# Mutating a nanobody against a C-type lysozyme inhibitor domain

## The starting design

The starting design was a 119-residue nanobody, modelled lying against the strands and adjoining loops of a cyanobacterial C-type lysozyme inhibitor domain-containing protein.

Target: MRKSIIKKILPAFLFSAILPMTLIQESASAGEAFCVIKGAYNEILFRDQCIFEQFGGNGSFSIWAKSGLIANRESISVYIVQPGIAEVRGLTTAGINSRWGEAKRSNSDRACWVGEDFTICAY

Starting nanobody: QVKLQESGGGLVQPGGSLRLSCASSVPNFSLYRMGWYRQAPGKQRELVAGITPNGGALYADSVKGRFTISRDDAKNTVFLQMNSLTTEDTAVYYCNAQLLKRRRIPYYWGQGTQVTVSS

In silico complex, binder last:
């Protein structure tokens, strides 16, 4: 039963040996989303389609624009440190994954993570 | 110990092409976001191109359409094809590796390779 379908799908494994345990967690999902990023005065810094990739098995994720920068960063990562609480970092165009700070998941819009001077929503 | 080694720099005339390579010994290379940055004398280091683990590419506006970033995960190598070079592209070019899936990210920088565009 050697169907090339198995190699195309994920779990896809190929011949080029996909490593096991981390894989399922690491390959969970990458896909398109719609991202809204707001600054300290609730101004829109980014509002467009974005690429969304989850990791860590705990809801952590990274986002980047389909082209160009996302809120003046190469990418933005939301690292879950406990339920509803994350540390957020943005990869600068100087190559530094700079800390933005802590964010809490919004109760009024569960797609959003709210920090002191930023809000990140991925739909 | 982890090492990034750039190669392929040199002197080239305007309109010419160069291909930069960066060989890496980072563990689990396929998980790293790789990038090319450059720094000209008197300027701050700036992004040239980045490539995600999934192969998504990002380019600075000044190089779009002229430069192409690519990666070969089997060889732990990232490349920058640089076409239609101008004197404004003269800089030291640095390779960067960053594991974005970790909050406390190890970053690695190469030593740089000089690119000089001059007639």
């Amino acid at each position: 039963m050697r169907k090339s379908i198995i190699k195309k799908i994920l779990p896809a494994f190929l011949f080029s040996a996909i490593l096991p345990m981390t894989l399922i967690q690491e390959s969970a999902s990458a896909g398109e989303a719609f991202c809204v990023i707001k600054g300290a005065y609730n101004e829109i810094l980014f509002r467009d389609q974005c690429i969304f990739e989850q990791f860590g098995g705990n809801g952590s994720f990274s986002i980047w624009a389909k082209s160009g920068l996302i809120a003046n960063r190469e990418s933005i990562s939301v690292y879950i440190v406990q339920p509803g609480i994350a540390e957020v970092r943005g990869l600068t165009t100087a190559g530094i994954n700079s800390r933005w700070g802590e964010a809490k998941r919004s109760n009024s819009d569960r797609a959003c993570w709210v920090g002191e001077d930023f809000t990140i929503c991925a739909y | 110990q982890v090492k990034l080694q750039e190669s392929g720099g040199g002197l080239v005339q305007p309109g010419g092409s160069l291909r930069l390579s960066c060989a890496s010994s980072v563990p689990n290379f396929s998980l790293y976001r790789m990038g090319w940055y450059r720094q000209a004398p008197g300027k701050q280091r700036e992004l040239v191109a980045g490539i995600t683990p999934n192969g998504g590419a990002l380019y600075a506006d000044s190089v779009k359409g002229r430069f192409t970033i690519s990666r070969d995960d089997a060889k732990n190598t990232v490349f920058l094809q640089m076409n239609s070079l101008t004197t404004e592209d003269t800089a030291v070019y640095y390779c960067n590796a960053q594991l974005l899936k970790r909050r406390r990210i190890p970053y690695y920088w190469g030593q740089g390779t000089q690119v000089t565009v001059s007639s």

Residues are numbered sequentially along each chain, without an antibody numbering scheme. All structures were predicted, and each effect on binding was judged by a model's score for the interface, not by experiment.

The nanobody's Arg33, in CDR1, formed a salt bridge with target Glu74, which also accepted a hydrogen bond from framework Tyr37. CDR2 lay beside target Trp64 and Gly68, while CDR3 reached across target Phe55, Tyr79, Glu87 and Gly95 to Asn97. Each design was compared with its parent, the best design up to that point.

## Design 1: I105E

Ile105, in CDR3, rested against target Asn97. Replacing it with glutamate was predicted to be beneficial, and this design became the parent. Glu105 had no steady contact with the target, so the contacts do not explain the gain. An acidic residue may have suited a loop crowded with lysine and arginine.

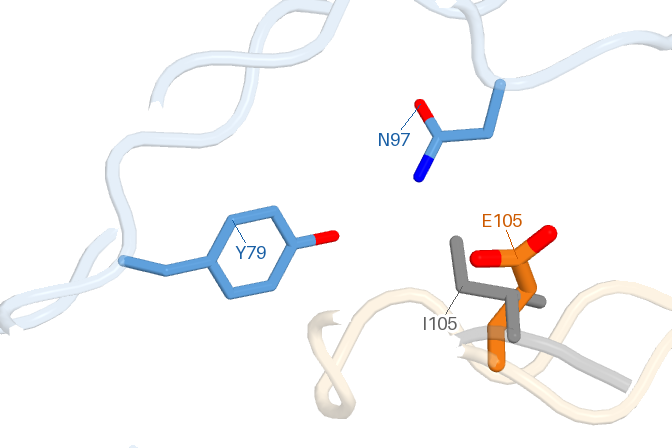
I105E near target Tyr79 and Asn97, with the old side chain gray, the new one orange and target residues blue. These views use one predicted model apiece and draw its polar contacts as dashes; the discussion ignores those that don't recur across predictions.

## Design 2: T52I

Thr52, in CDR2, lay against target Trp64. The change to isoleucine was predicted to be neutral, and threonine was kept. Ile52 touched the same tryptophan, suggesting that either β-branched side chain could supply this packing.

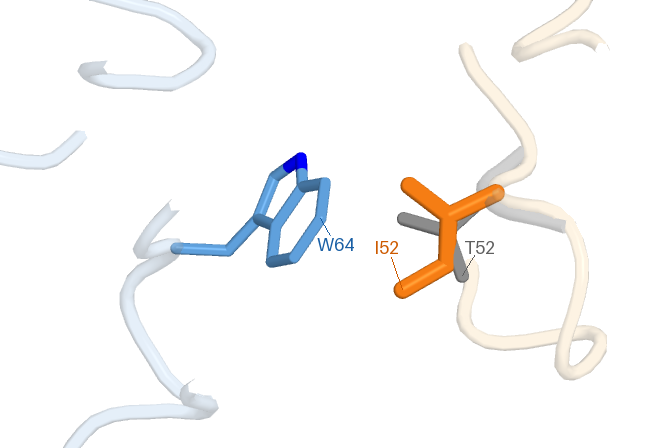
T52I beside target Trp64.

## Design 3: L58Y

Leu58, in CDR2, contacted target Gly68, Leu69 and Glu74. The tyrosine variant was superior by the score and became the parent.

Tyr58 packed against target Ile51, Trp64 and Glu74 and hydrogen-bonded to the last two. The pose shifted, bringing the nanobody's Thr52 and Asn54 into hydrogen bonds with target Glu53, while its Gln98 lost the bond to target Gly95. A broad aromatic ring probably fitted the surface around Ile51 and Trp64 better than leucine did.

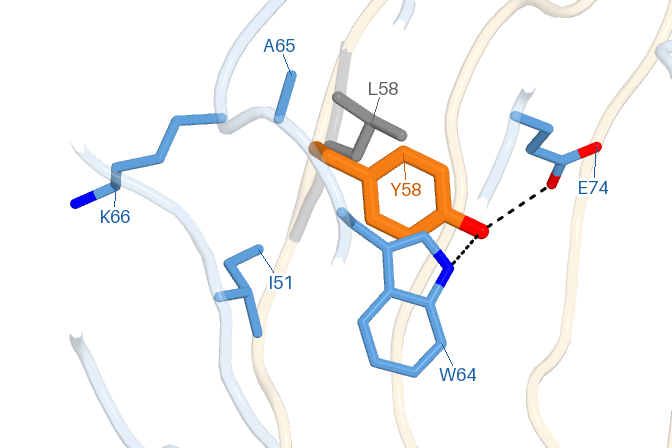
L58Y among target Ile51, Trp64, Lys66 and Glu74, with the old binder laid onto the new pose.

## Design 4: P53I+Y107L

Pro53, in CDR2, only grazed target Glu53, and Tyr107, in CDR3, had a similarly faint contact with target Gly95. Together the mutations were predicted to be strongly deleterious, and neither was kept. Ile53 remained at the margin, while Leu107 met target Leu91. The new hydrophobic contact does not explain the loss, and this design alone could not separate the two mutations.

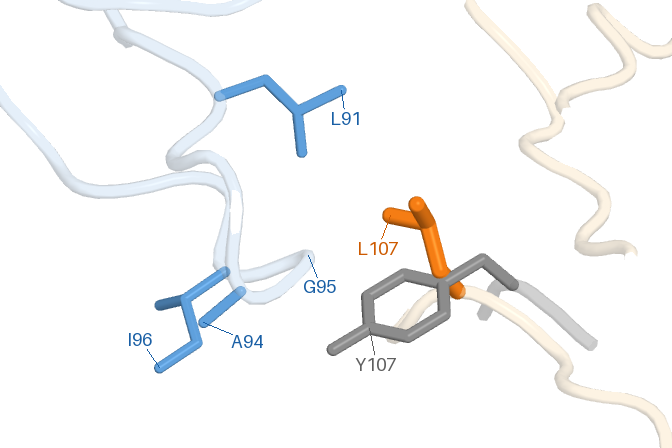
Y107L near target Leu91, Ala94, Gly95 and Ile96.

## Design 5: G55Y+L100K

Gly55, in CDR2, brushed target Ala30 and Glu53, while Leu100, in CDR3, sat against target Phe55 and Trp64. This design was far inferior by the score and was dropped. The model could not place it reliably, so no new contacts could be read. Lysine may have been a poor partner for the aromatic patch, or tyrosine may have crowded a turn that needed glycine.

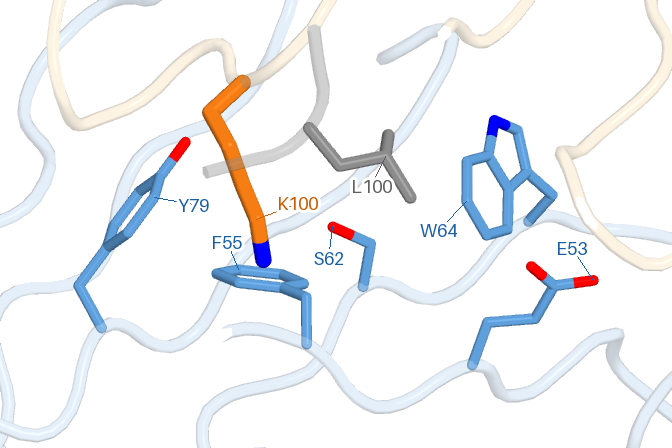
L100K near target Glu53, Phe55 and Trp64, with the variant laid onto the parent's pose.

## Design 6: R103G

Arg103, in CDR3, lay on target Tyr79, formed a salt bridge with Glu87 and made a backbone hydrogen bond to Asn97. Glycine here was predicted to be highly deleterious, so arginine stayed. Gly103 held no lasting contact. Arginine can rest its long side chain on a ring while pairing with a carboxylate; losing both roles, and loosening the backbone, probably released this part of the loop.

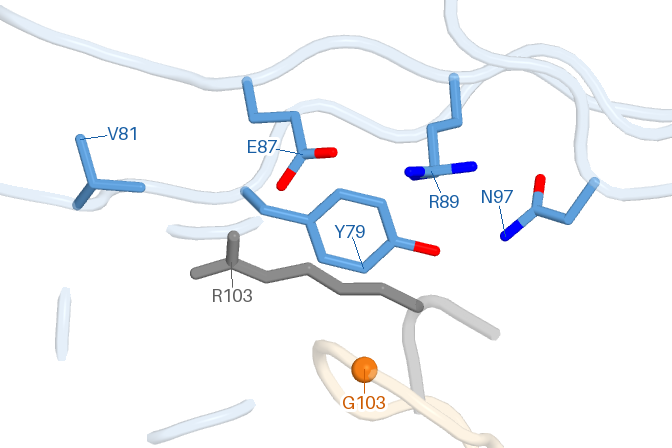
R103G near target Tyr79, Glu87, Arg89 and Asn97.

## Design 7: P53I

Pro53, which scarcely reached target Glu53, was now mutated alone. By the score, the result was far inferior, and the parent stood.

Ile53 packed against Glu53 and bonded to it through the backbone, but the nanobody's Tyr58 lost its packing on target Glu74. Proline restricts backbone geometry and may have held CDR2 in a useful shape. This mutation could by itself account for the loss in design 4, leaving the effect of Y107L unknown.

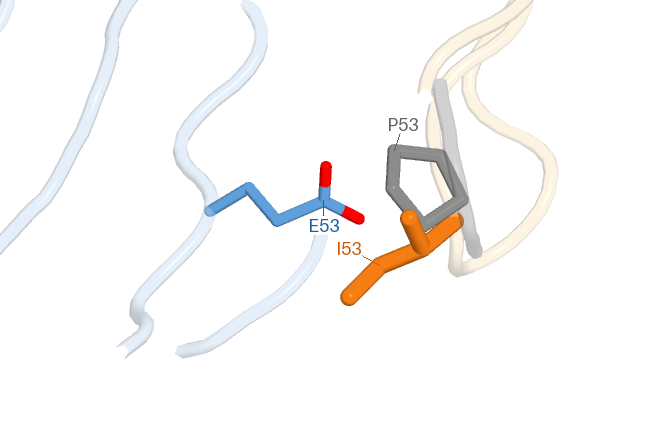
P53I beside target Glu53.

## Design 8: L100M+R104L

In CDR3, Leu100 contacted target Phe55 and Trp64, and Arg104 sat close to the like charge of target Arg89. The pair of mutations proved much inferior by the score and was discarded.

Met100 retained only Trp64, and Leu104 hardly reached Arg89. The nanobody's Lys101 also left target Phe55, and its Asn54 lost the backbone bond to target Glu53. Any relief of charge repulsion was apparently outweighed, perhaps by poorer packing on Phe55, though neither mutation was isolated.

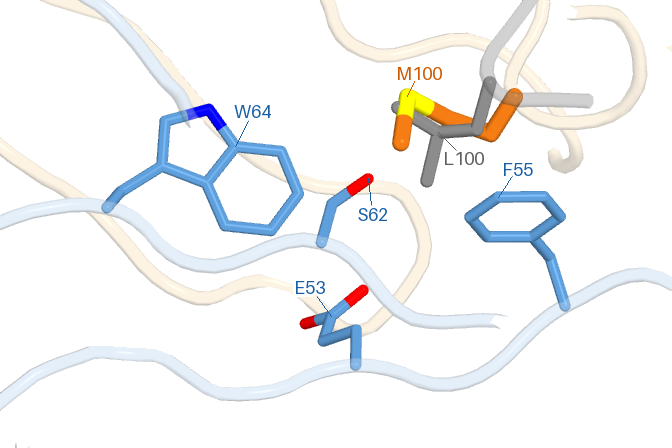
L100M near target Glu53, Phe55, Ser62 and Trp64.

## Design 9: R33W+Q98L

Arg33, in CDR1, packed against target Trp64 and paired with Glu74, whereas Gln98, in CDR3, just brushed target Leu91. The combination was predicted to be severely deleterious and was not carried forward. No dependable binding arrangement emerged. Tryptophan cannot replace a salt bridge and may have crowded the site, but Leu98 could also have contributed.

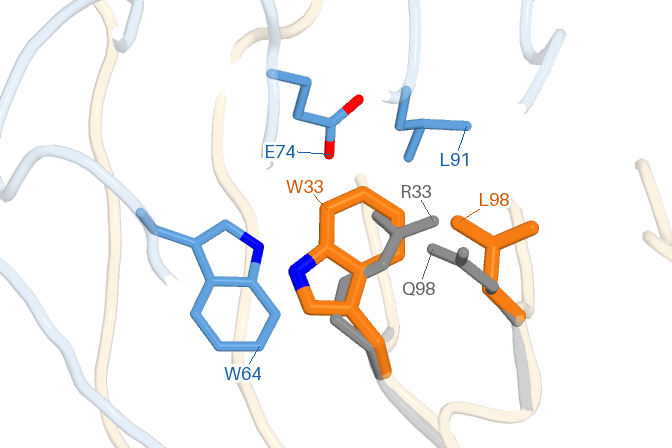
R33W+Q98L near target Trp64, Glu74 and Leu91, with the variant laid onto the parent's pose.

## Design 10: Y58L+L100P

Tyr58 engaged target Ile51, Trp64 and Glu74, and Leu100 covered target Phe55 and Trp64. Restoring leucine at 58 while placing proline at 100 gave a design far inferior by the score, so the parent remained. Its position on the target was uncertain. The reversion undid an earlier gain, but earlier designs had docked with Leu58, so proline may have added damage by distorting CDR3.

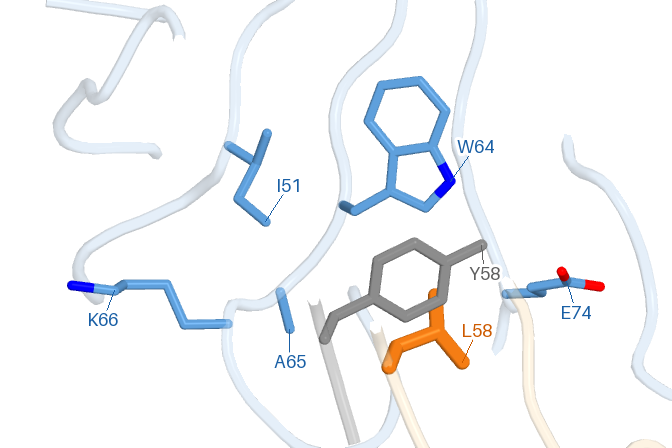
Y58L among target Ile51, Trp64, Lys66 and Glu74.

## Design 11: N54S+Y107T

Asn54, in CDR2, touched target Ala30 and Glu53 and bonded to the latter through its backbone. Tyr107 still only skimmed target Gly95. These mutations were together predicted to be beneficial, and both passed into the new parent.

Ser54 kept the backbone bond and added a side-chain hydrogen bond to Glu53, while Thr107 bonded to the backbone of Gly95. The nanobody's Pro53 and Leu100 also settled against target Glu53, and its Pro106 against target Asn97. Short hydroxyl side chains probably allowed a close polar fit, although the credit cannot be divided between them.

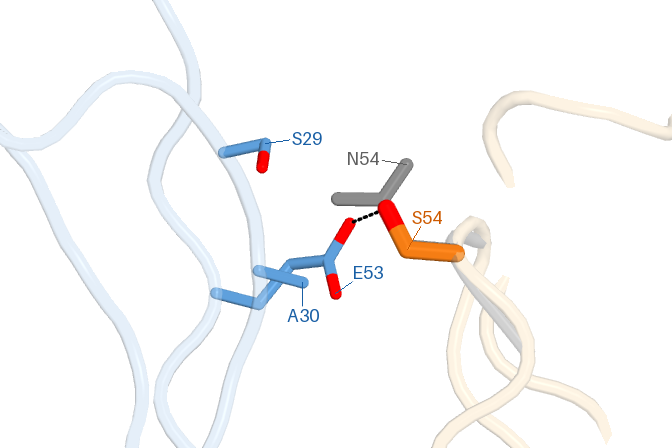
N54S near target Ser29, Ala30 and Glu53.

## Design 12: R102F

Arg102, in CDR3, made only glancing contact with target Tyr79 and Asn97. Phenylalanine was predicted to be strongly deleterious and was rejected. Phe102 merely grazed Tyr79, and the nanobody's Arg33, Pro53 and Ser54 lost packing on target Trp64, Glu53 and Ala30, respectively. Local contacts do not explain so large a loss; an exposed hydrophobic ring may have altered how the loop sat.

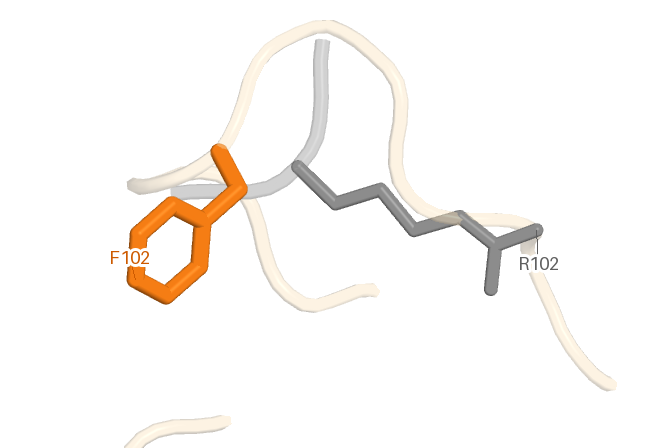
R102F, with no target residue close enough to be drawn.

## Design 13: Y58F

Tyr58 lay against target Ile51, Trp64, Lys66 and Glu74, with hydrogen bonds to Trp64 and Glu74. Removing its hydroxyl was predicted to be neutral, and tyrosine was retained.

Phe58 kept the packing on Ile51, Trp64 and Lys66 but made neither hydrogen bond. The salt bridge from the nanobody's Arg33 to target Glu74 also disappeared, as did the bond from its Thr107 to target Gly95. The ring therefore seemed to matter more than the hydroxyl, and these polar contacts were not essential in this setting.

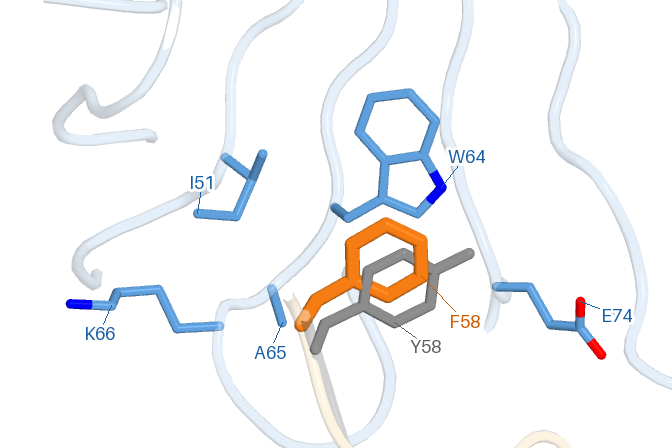
Y58F among target Ile51, Trp64, Lys66 and Glu74.

## Design 14: S54M

Ser54 touched target Ala30 and bonded to Glu53 through both backbone and side chain. Methionine was inferior by the score, so serine stayed. Met54 spread across target Ser27, Ala28, Ala30 and Glu53 but made neither hydrogen bond, and the nanobody's Leu100 lost target Glu53 and Phe55. The wider contact apparently did not make up for the close polar fit.

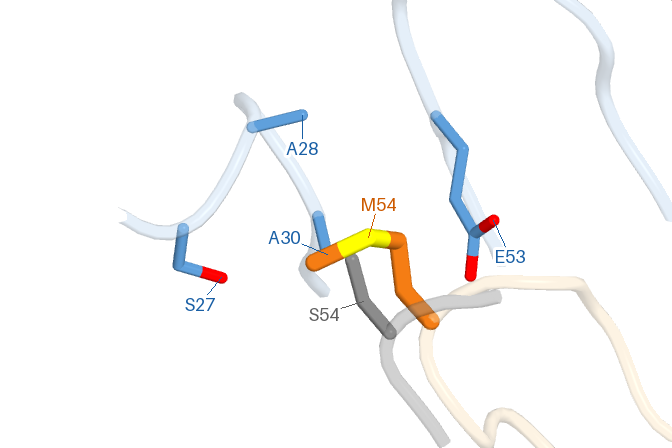
S54M near target Ser27, Ala28, Ala30 and Glu53.

## Design 15: R102I

Arg102 lay at the fringe of the interface, near target Tyr79 and Asn97. The isoleucine mutation was predicted to be deleterious, and the parent was unchanged.

Ile102 scarcely met Tyr79. The nanobody's Arg33 and Tyr37 gained packing around target Leu91, Ala94 and Gly95, but its Ser54 lost the backbone bond to target Glu53 and its Tyr58 left target Ile51. Both hydrophobic replacements at 102 thus disturbed distant contacts, suggesting an indirect role for arginine's charge or its preference for solvent.

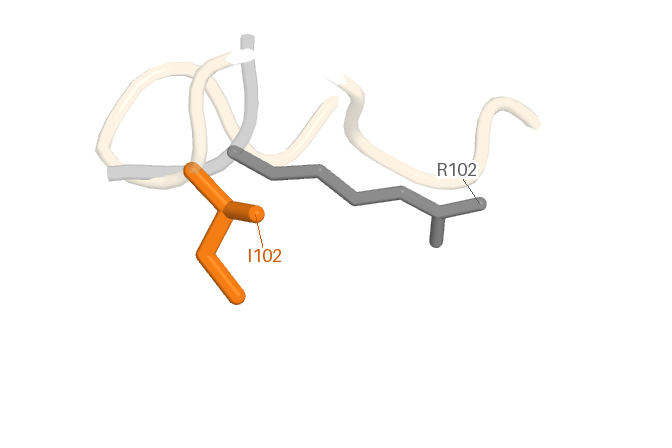
R102I, with no target residue near enough to be shown.

## What this target wants from a binder

The best design was design 11, carrying N54S+L58Y+I105E+Y107T. It was far superior to the start by the score, and its interface was predicted with confidence.

Final nanobody: QVKLQESGGGLVQPGGSLRLSCASSVPNFSLYRMGWYRQAPGKQRELVAGITPSGGAYYADSVKGRFTISRDDAKNTVFLQMNSLTTEDTAVYYCNAQLLKRRREPTYWGQGTQVTVSS

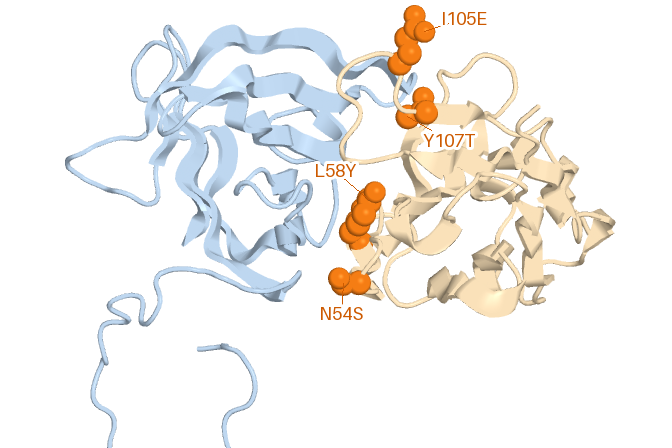
The final complex, with the target pale blue, the binder pale orange and side chains that differ from the start as orange spheres.

The predictions favored an interface centered on target Trp64, which was contacted by the nanobody's Arg33, Thr52, Tyr58 and Leu100. Position 58 did best with an aromatic ring, either tyrosine or phenylalanine, while 52 accepted threonine or isoleucine. Leu100, bridging target Phe55 and Trp64, and Arg33, facing target Glu74, appeared worth keeping, although both were only mutated alongside other positions.

Near target Glu53, the predictions favored proline at 53 and a small polar residue at 54, with serine succeeding in combination with Thr107 beside target Gly95. In CDR3, they favored arginine at 103 for target Tyr79 and Glu87, arginine at 102, and glutamate over isoleucine at 105.

The changes to avoid were stripping the side chain from 103 and placing larger or more hydrophobic residues at 53, 54 or 102. At 53 and 54, such residues gained packing yet were still predicted to weaken binding.